User: The target is a cupin domain protein from Corynebacterium: MSTPMNILQVLKDAPPAQPARPRPAVKRLLQGDGANLIVFTFSPGQSLPDHQAAHPIVVQCLSGSLDFGCDGEKVRLEPGTLIHLPDHVVHRVDCPADSEGEAVLLLSMLTGERHP

The starting nanobody is: QVQLVESGGGVVQTGDSLMLSCTVSGHTSSIDGMGWFRQTPRKQREFVAAIVSKDGSTIYGNSVKGRFTVSRDNAKNMVYLRMNSLKPEDTAVYFCAVDELTDEFVSLADFYDYWGQGTQVTVSS

The two are predicted to dock like this:
């Protein structure tokens, strides 16, 4: 049986928040051909400190808002904004401690093709 | 039950090379994200190197870039760390870790599921 579509309900399937931890809750939604799709649920005060990926990424906030940091710049990430980064670029994500609630981030890691 | 066993540690002199191995057993699916970390008594665990399971892409900590090489043997479920031009500051217990869930956070220890017991590397002046 062939099933070419992978249909994901990202907000429905987002992991429950884990506010007692310094890091957001995380769940891999798909390890697919050419992409890994990962969802995070942030509580106020949680962060992903400076890190990098071996593959290009696209990040988008689906609910709430987050701060995205890269190369000394900070960008408010809200629904409707996407950020693309090439591989090996150091970045961070923060949910401010004074945020009104949870935020949901979708990360798409682009594993299938590289464009210099 | 997944088990990681590091080997290859020891006492060497400044400038020497050493290769660490990590054997992964008991894992029935693909191993995701593989990394090496090191710990000294006075510092938090430091990221050393990582390799993405699917395509072999690598990331290195700044202190080891150009001197260390991480690699894997998929057929044997083994991960290696070749350490060249060793310095006294490389003295540490080295841990291997596997199954970083996302392949994106391979430099963050909090996101690895399985850890080895560690192997000591001591670099004498």

All structures and outcomes here are computed predictions about the binding interface, not measurements.

Numbering each chain sequentially, what do the binder replacements Val52Arg, Leu101Met and Leu108Asn do?

Expert: They are predicted to be very harmful. In the parent sequence, Leu101 rests on target Val26 and makes a backbone hydrogen bond to Arg28, Leu108 lies against target Pro49 and His51, and Val52 only grazes the target. The candidate has no reliable pose, so the cause is unclear, though polar asparagine may be a poor substitute for leucine's packing.

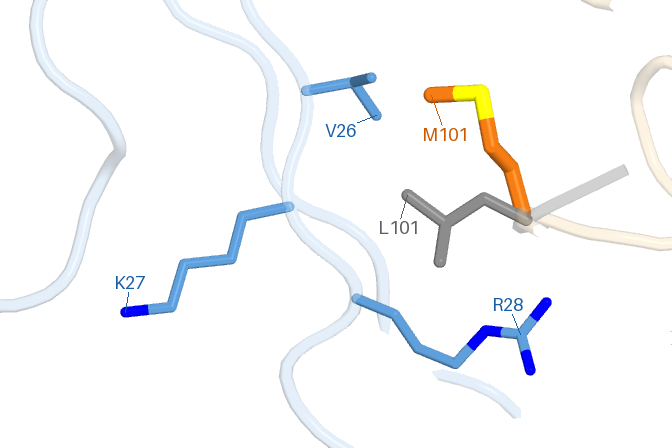
Leu101Met is shown with the old side chain in gray, the new one in orange, and target Val26, Lys27 and Arg28 in blue. In every panel, a dashed line is a polar contact in that particular model; the discussion ignores those that don't recur across predictions.

User: What about Thr102Tyr with Phe111Glu?

Expert: This candidate comes out about level, so the parent sequence stays. Tyr102 keeps threonine's contact with target Ile38 and also reaches Val26, Lys27 and Arg28. Glu111 gives up target Leu48 but adds a salt bridge to Arg23. Nearby packing shifts too, and the gains and losses may cancel.

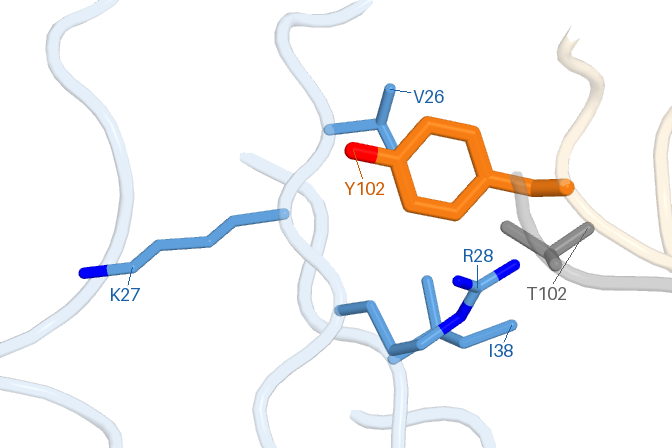
Thr102Tyr is shown beside target Val26, Lys27, Arg28 and Ile38.

User: How do Phe105Ile and Asp110Glu fare?

Expert: They are predicted to be harmless, but are not kept. Phe105 touches target Phe40, Leu48 and His51, while the smaller isoleucine retains only Phe40, suggesting the ring is dispensable. Glu110 preserves the negative charge and the salt bridge to target Arg23.

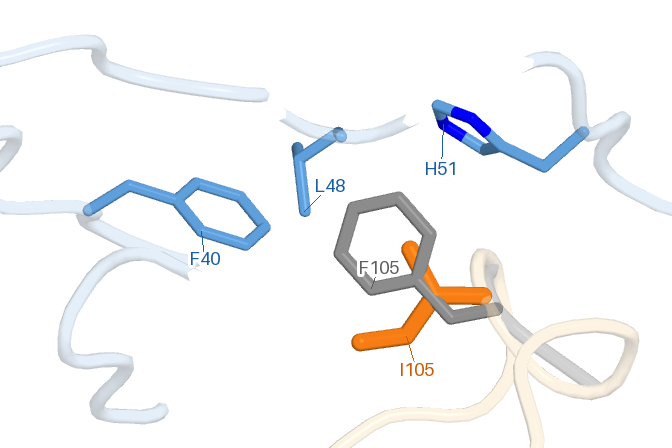
Phe105Ile appears with target Phe40, Leu48 and His51.

User: And Asp32Glu with Phe105His?

Expert: The prediction is essentially unchanged, and the parent sequence stands. Either acid at binder position 32 pairs with target Arg28. His105, like isoleucine, holds on to target Phe40 while losing Leu48 and His51, so this position seems fairly tolerant.

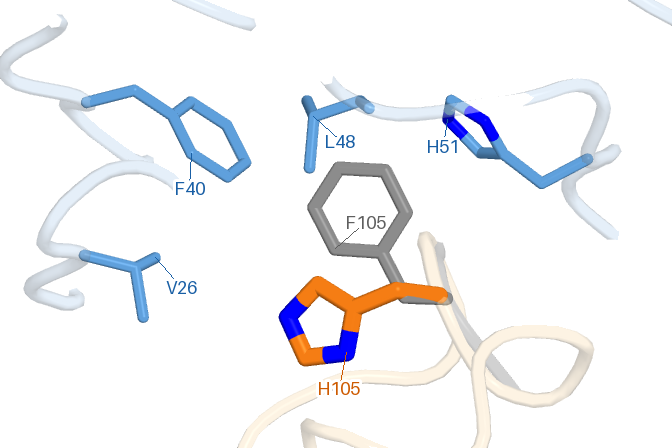
Phe105His is drawn among target Val26, Phe40, Leu48 and His51.

User: What happens with Asp55Tyr and Glu104Trp?

Expert: The pair comes out roughly even and is not carried forward. Glu104 hydrogen-bonds to target His51 and His91. Tryptophan loses those bonds but packs more widely, reaching target Phe40 and Leu48, which may compensate. Tyr55 trades a hydrogen bond with target His55 for one with Asn36. Elsewhere in the binder, Leu101 loses its backbone bond and Phe105 some packing.

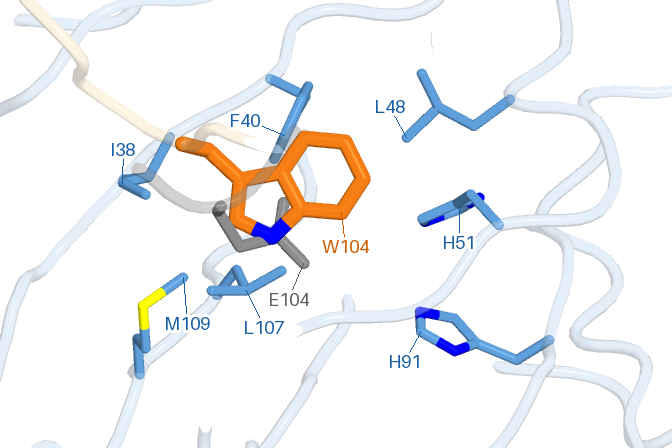
Glu104Trp, with the old binder laid onto the new pose, is shown with target Ile38, Phe40, Leu48, His51, His91, Leu107 and Met109.

User: What do Ser57Asp and Leu101Arg do?

Expert: They are predicted to be harmful. In the parent sequence, Ser57 merely brushes target Ala54 and His55, while Leu101 meets target Val26 and Arg28. An arginine there could be repelled by Arg28, but the candidate cannot be placed confidently, so that remains a guess.

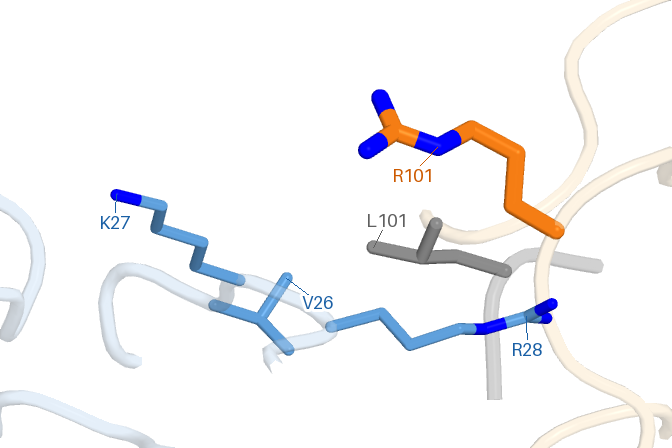
Leu101Arg appears beside target Val26, Lys27 and Arg28.

User: How about Lys54Asn, Thr102Tyr and Leu108Met?

Expert: This candidate comes out behind in the prediction, with no dependable pose. Tyr102 is tolerated alongside Glu111, so suspicion falls on changing Leu108, which fits against target Pro49 and His51, or Lys54, which skims target Gly32. The combination itself could also be responsible.

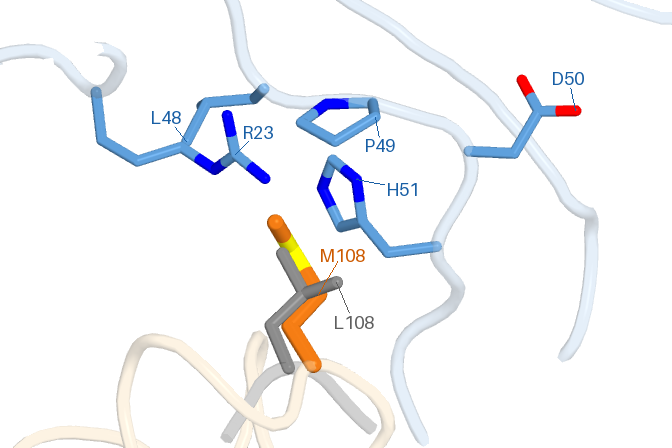
Leu108Met is shown with target Arg23, Leu48, Pro49, Asp50 and His51.

User: And Glu104Ser, Phe105Tyr and Phe111Asp?

Expert: Together they are predicted to be harmful, and the pose is again uncertain. Serine is probably too short to reproduce Glu104's bonds to target His51 and His91. The other replacements bring polar groups to positions that pack against target Leu48. No single change can be blamed.

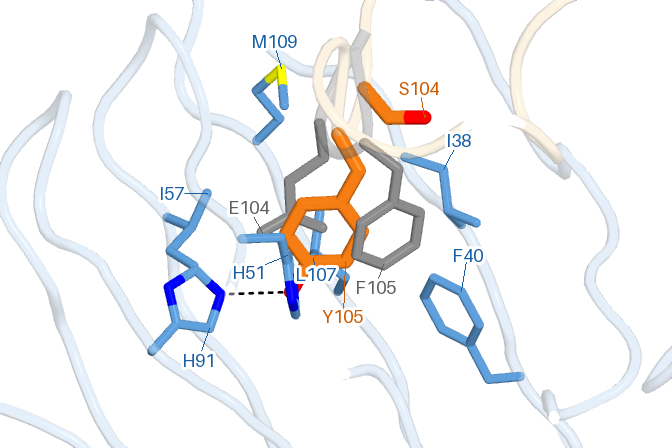
Phe105Tyr and Glu104Ser are drawn with target Ile38, Phe40, His51, Ile57, His91, Leu107 and Met109.

User: What comes of Val52Asn with Thr102Ile?

Expert: They are predicted to be harmless, leaving the parent sequence in place. Neither new residue contacts the target steadily, but Val52 is marginal already, and binder Asp103 takes over Thr102's contact with target Ile38. Binder Leu101 loses its backbone bond to target Arg28 without evident cost.

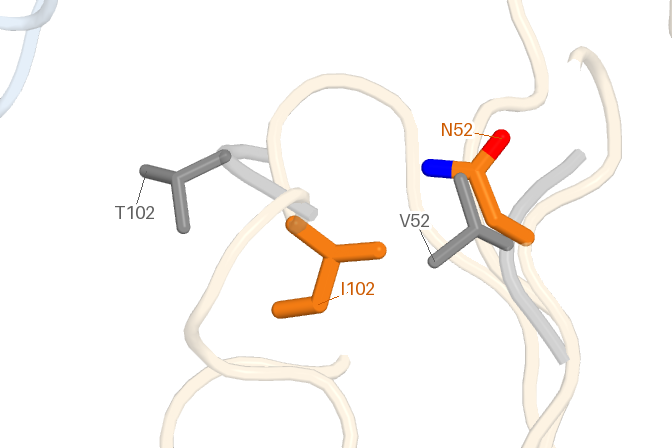
Thr102Ile and Val52Asn are shown with the old binder laid onto the new pose and no target residue close enough to draw.

User: What about Glu104Tyr with Ser107Thr?

Expert: This candidate comes out ahead in the prediction and becomes the parent sequence. Tyr104 keeps the hydrogen bonds to target His51 and His91 while extending its packing to Ile38, Phe40 and Ile57. A ring tipped with a hydroxyl plausibly suits a hydrophobic site bordered by histidines. Thr107 gains a hydrogen bond to the backbone of target Gln52, and binder Asp103 one to target Asn36, so the credit may be shared.

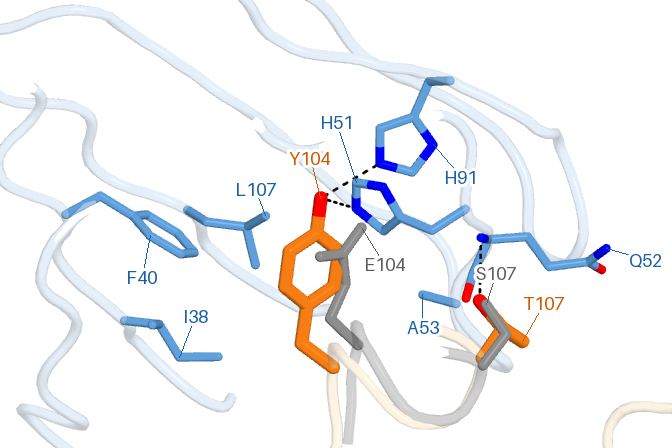
Glu104Tyr and Ser107Thr appear with target Ile38, Phe40, His51, Gln52, Ala53, His91 and Leu107.

User: How do Leu101Trp and Tyr104Leu fare?

Expert: They come out behind in the prediction. Leu104 touches target Ile38, Leu107 and Met109, but its side chain cannot hydrogen-bond to the histidines. Trp101 leaves target Val26 for Arg28 and Ile38, and binder Asp32 loses its salt bridge to that arginine, perhaps through crowding. Binder Phe111 also slips off target Arg23.

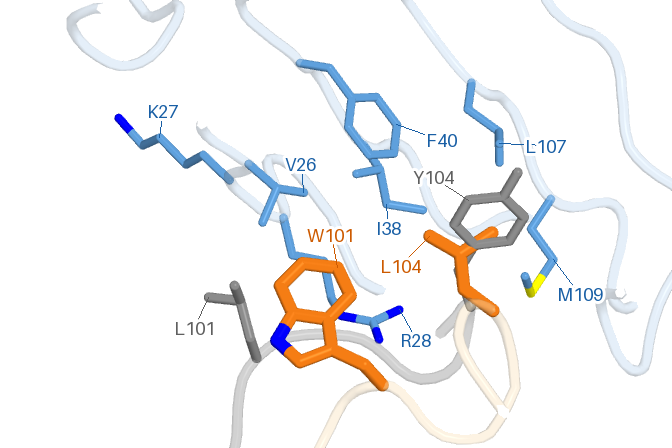
Tyr104Leu and Leu101Trp are shown with target Val26, Lys27, Arg28, Ile38, Phe40, Leu107 and Met109.

User: And Met34Val, Val52Ile and Phe105Leu?

Expert: They are predicted to be very helpful, and all enter the parent sequence. The contacts do not explain so large a gain. Binder position 34 still has no stable contact, Ile52 grazes target Ala54 as valine does, and Leu105 keeps target Phe40 and Leu48 while losing Val26. Better packing within the nanobody is one possibility.

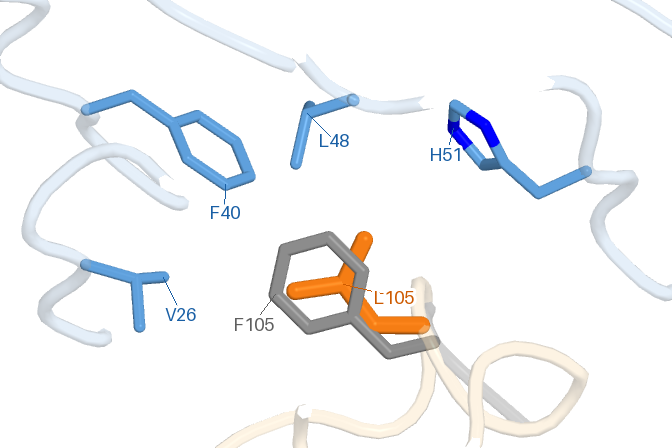
Phe105Leu is drawn among target Val26, Phe40, Leu48 and His51.

User: What happens with Asp99Leu, Tyr104Glu and Thr107Ser?

Expert: The candidate falls behind in the prediction. Glu104 still bonds to target His51 and His91 but loses packing on Phe40, Ala53 and Ile57, suggesting that tyrosine's ring matters. Binder position 107 now touches the target only lightly with either residue. Position 99 has no lasting contact before or after, though it could affect the binder's loop shape.

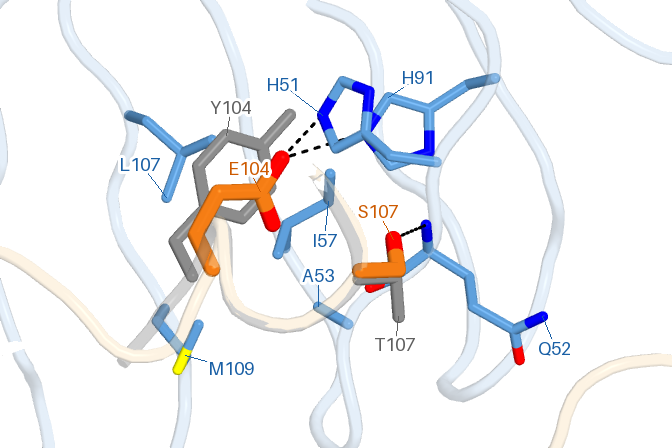
Tyr104Glu and Thr107Ser appear with target His51, Gln52, Ala53, Ile57, His91, Leu107 and Met109.

User: What do Glu100Lys and Asp103Ser do?

Expert: The pair is predicted to be helpful and joins the parent sequence. Neither residue at binder position 100 engages the target steadily. Ser103 gives up aspartate's hydrogen bond to target Asn36 and most of its contact with Met109, which binder Tyr104 now reaches. Binder Leu101 loses its backbone bond. The smaller serine may let the tyrosine settle, but the contacts explain the gain only partly.

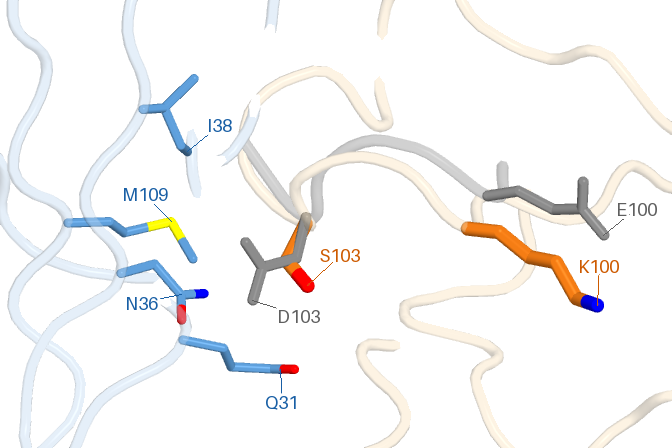
Asp103Ser and Glu100Lys are shown with target Gln31, Asn36, Ile38 and Met109.

User: How about Asp55Asn, Ile59Leu and Thr102Tyr?

Expert: This candidate comes out far behind in the prediction. Neutral Asn55 keeps the hydrogen bond to target His55 but loses the salt bridge to Arg114 present in the parent sequence. Leu59 preserves isoleucine's contacts, while Tyr102 exchanges packing on target Ile38 for a glancing touch. The lost charge may matter, although Asp55Tyr is tolerated in an earlier background without that bridge.

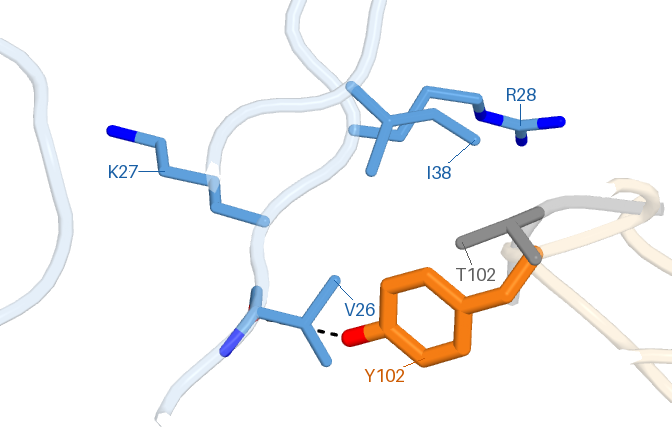
Thr102Tyr is drawn beside target Val26, Lys27, Arg28 and Ile38.

User: Which design is best overall, and what does this target want?

Expert: The best carries Met34Val, Val52Ile, Glu100Lys, Asp103Ser, Glu104Tyr, Phe105Leu and Ser107Thr. It comes out far ahead of the start, with a confidently predicted interface: QVQLVESGGGVVQTGDSLMLSCTVSGHTSSIDGVGWFRQTPRKQREFVAAIISKDGSTIYGNSVKGRFTVSRDNAKNMVYLRMNSLKPEDTAVYFCAVDKLTSYLVTLADFYDYWGQGTQVTVSS

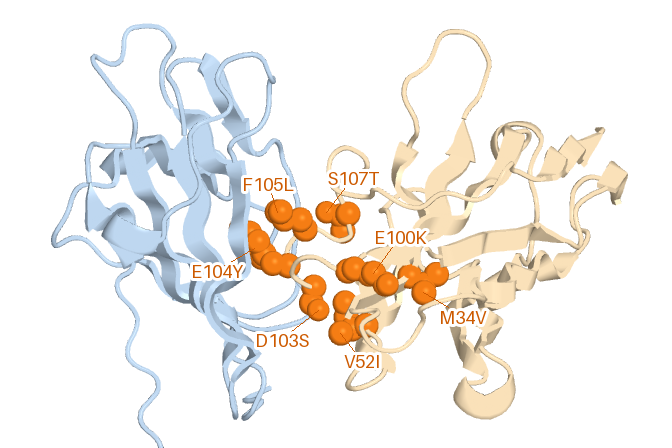
The whole final complex shows the target in pale blue, the binder in pale orange, and side chains differing from the start as orange spheres.

The predictions favor an interface centered on CDR3, with tyrosine at binder position 104 packing against the target's hydrophobic strands while hydrogen-bonding to its His51 and His91. Around it they favor hydrophobic binder residues: Leu101 on target Val26, Leu105 on target Phe40 and Leu48, Leu108 on target Pro49 and His51, and Ile59 along target Gln52 to Ala54. Binder positions 105 and 111 tolerate some variation. Acids at binder positions 32, 55 and 110 complement target Arg28, Arg114 and Arg23, respectively.

The predictions argue against smaller side chains at binder position 104, against replacing Leu101 or Leu108, and against neutralizing Asp55 once its salt bridge forms. Each caution is an inference, since every candidate changes several residues together.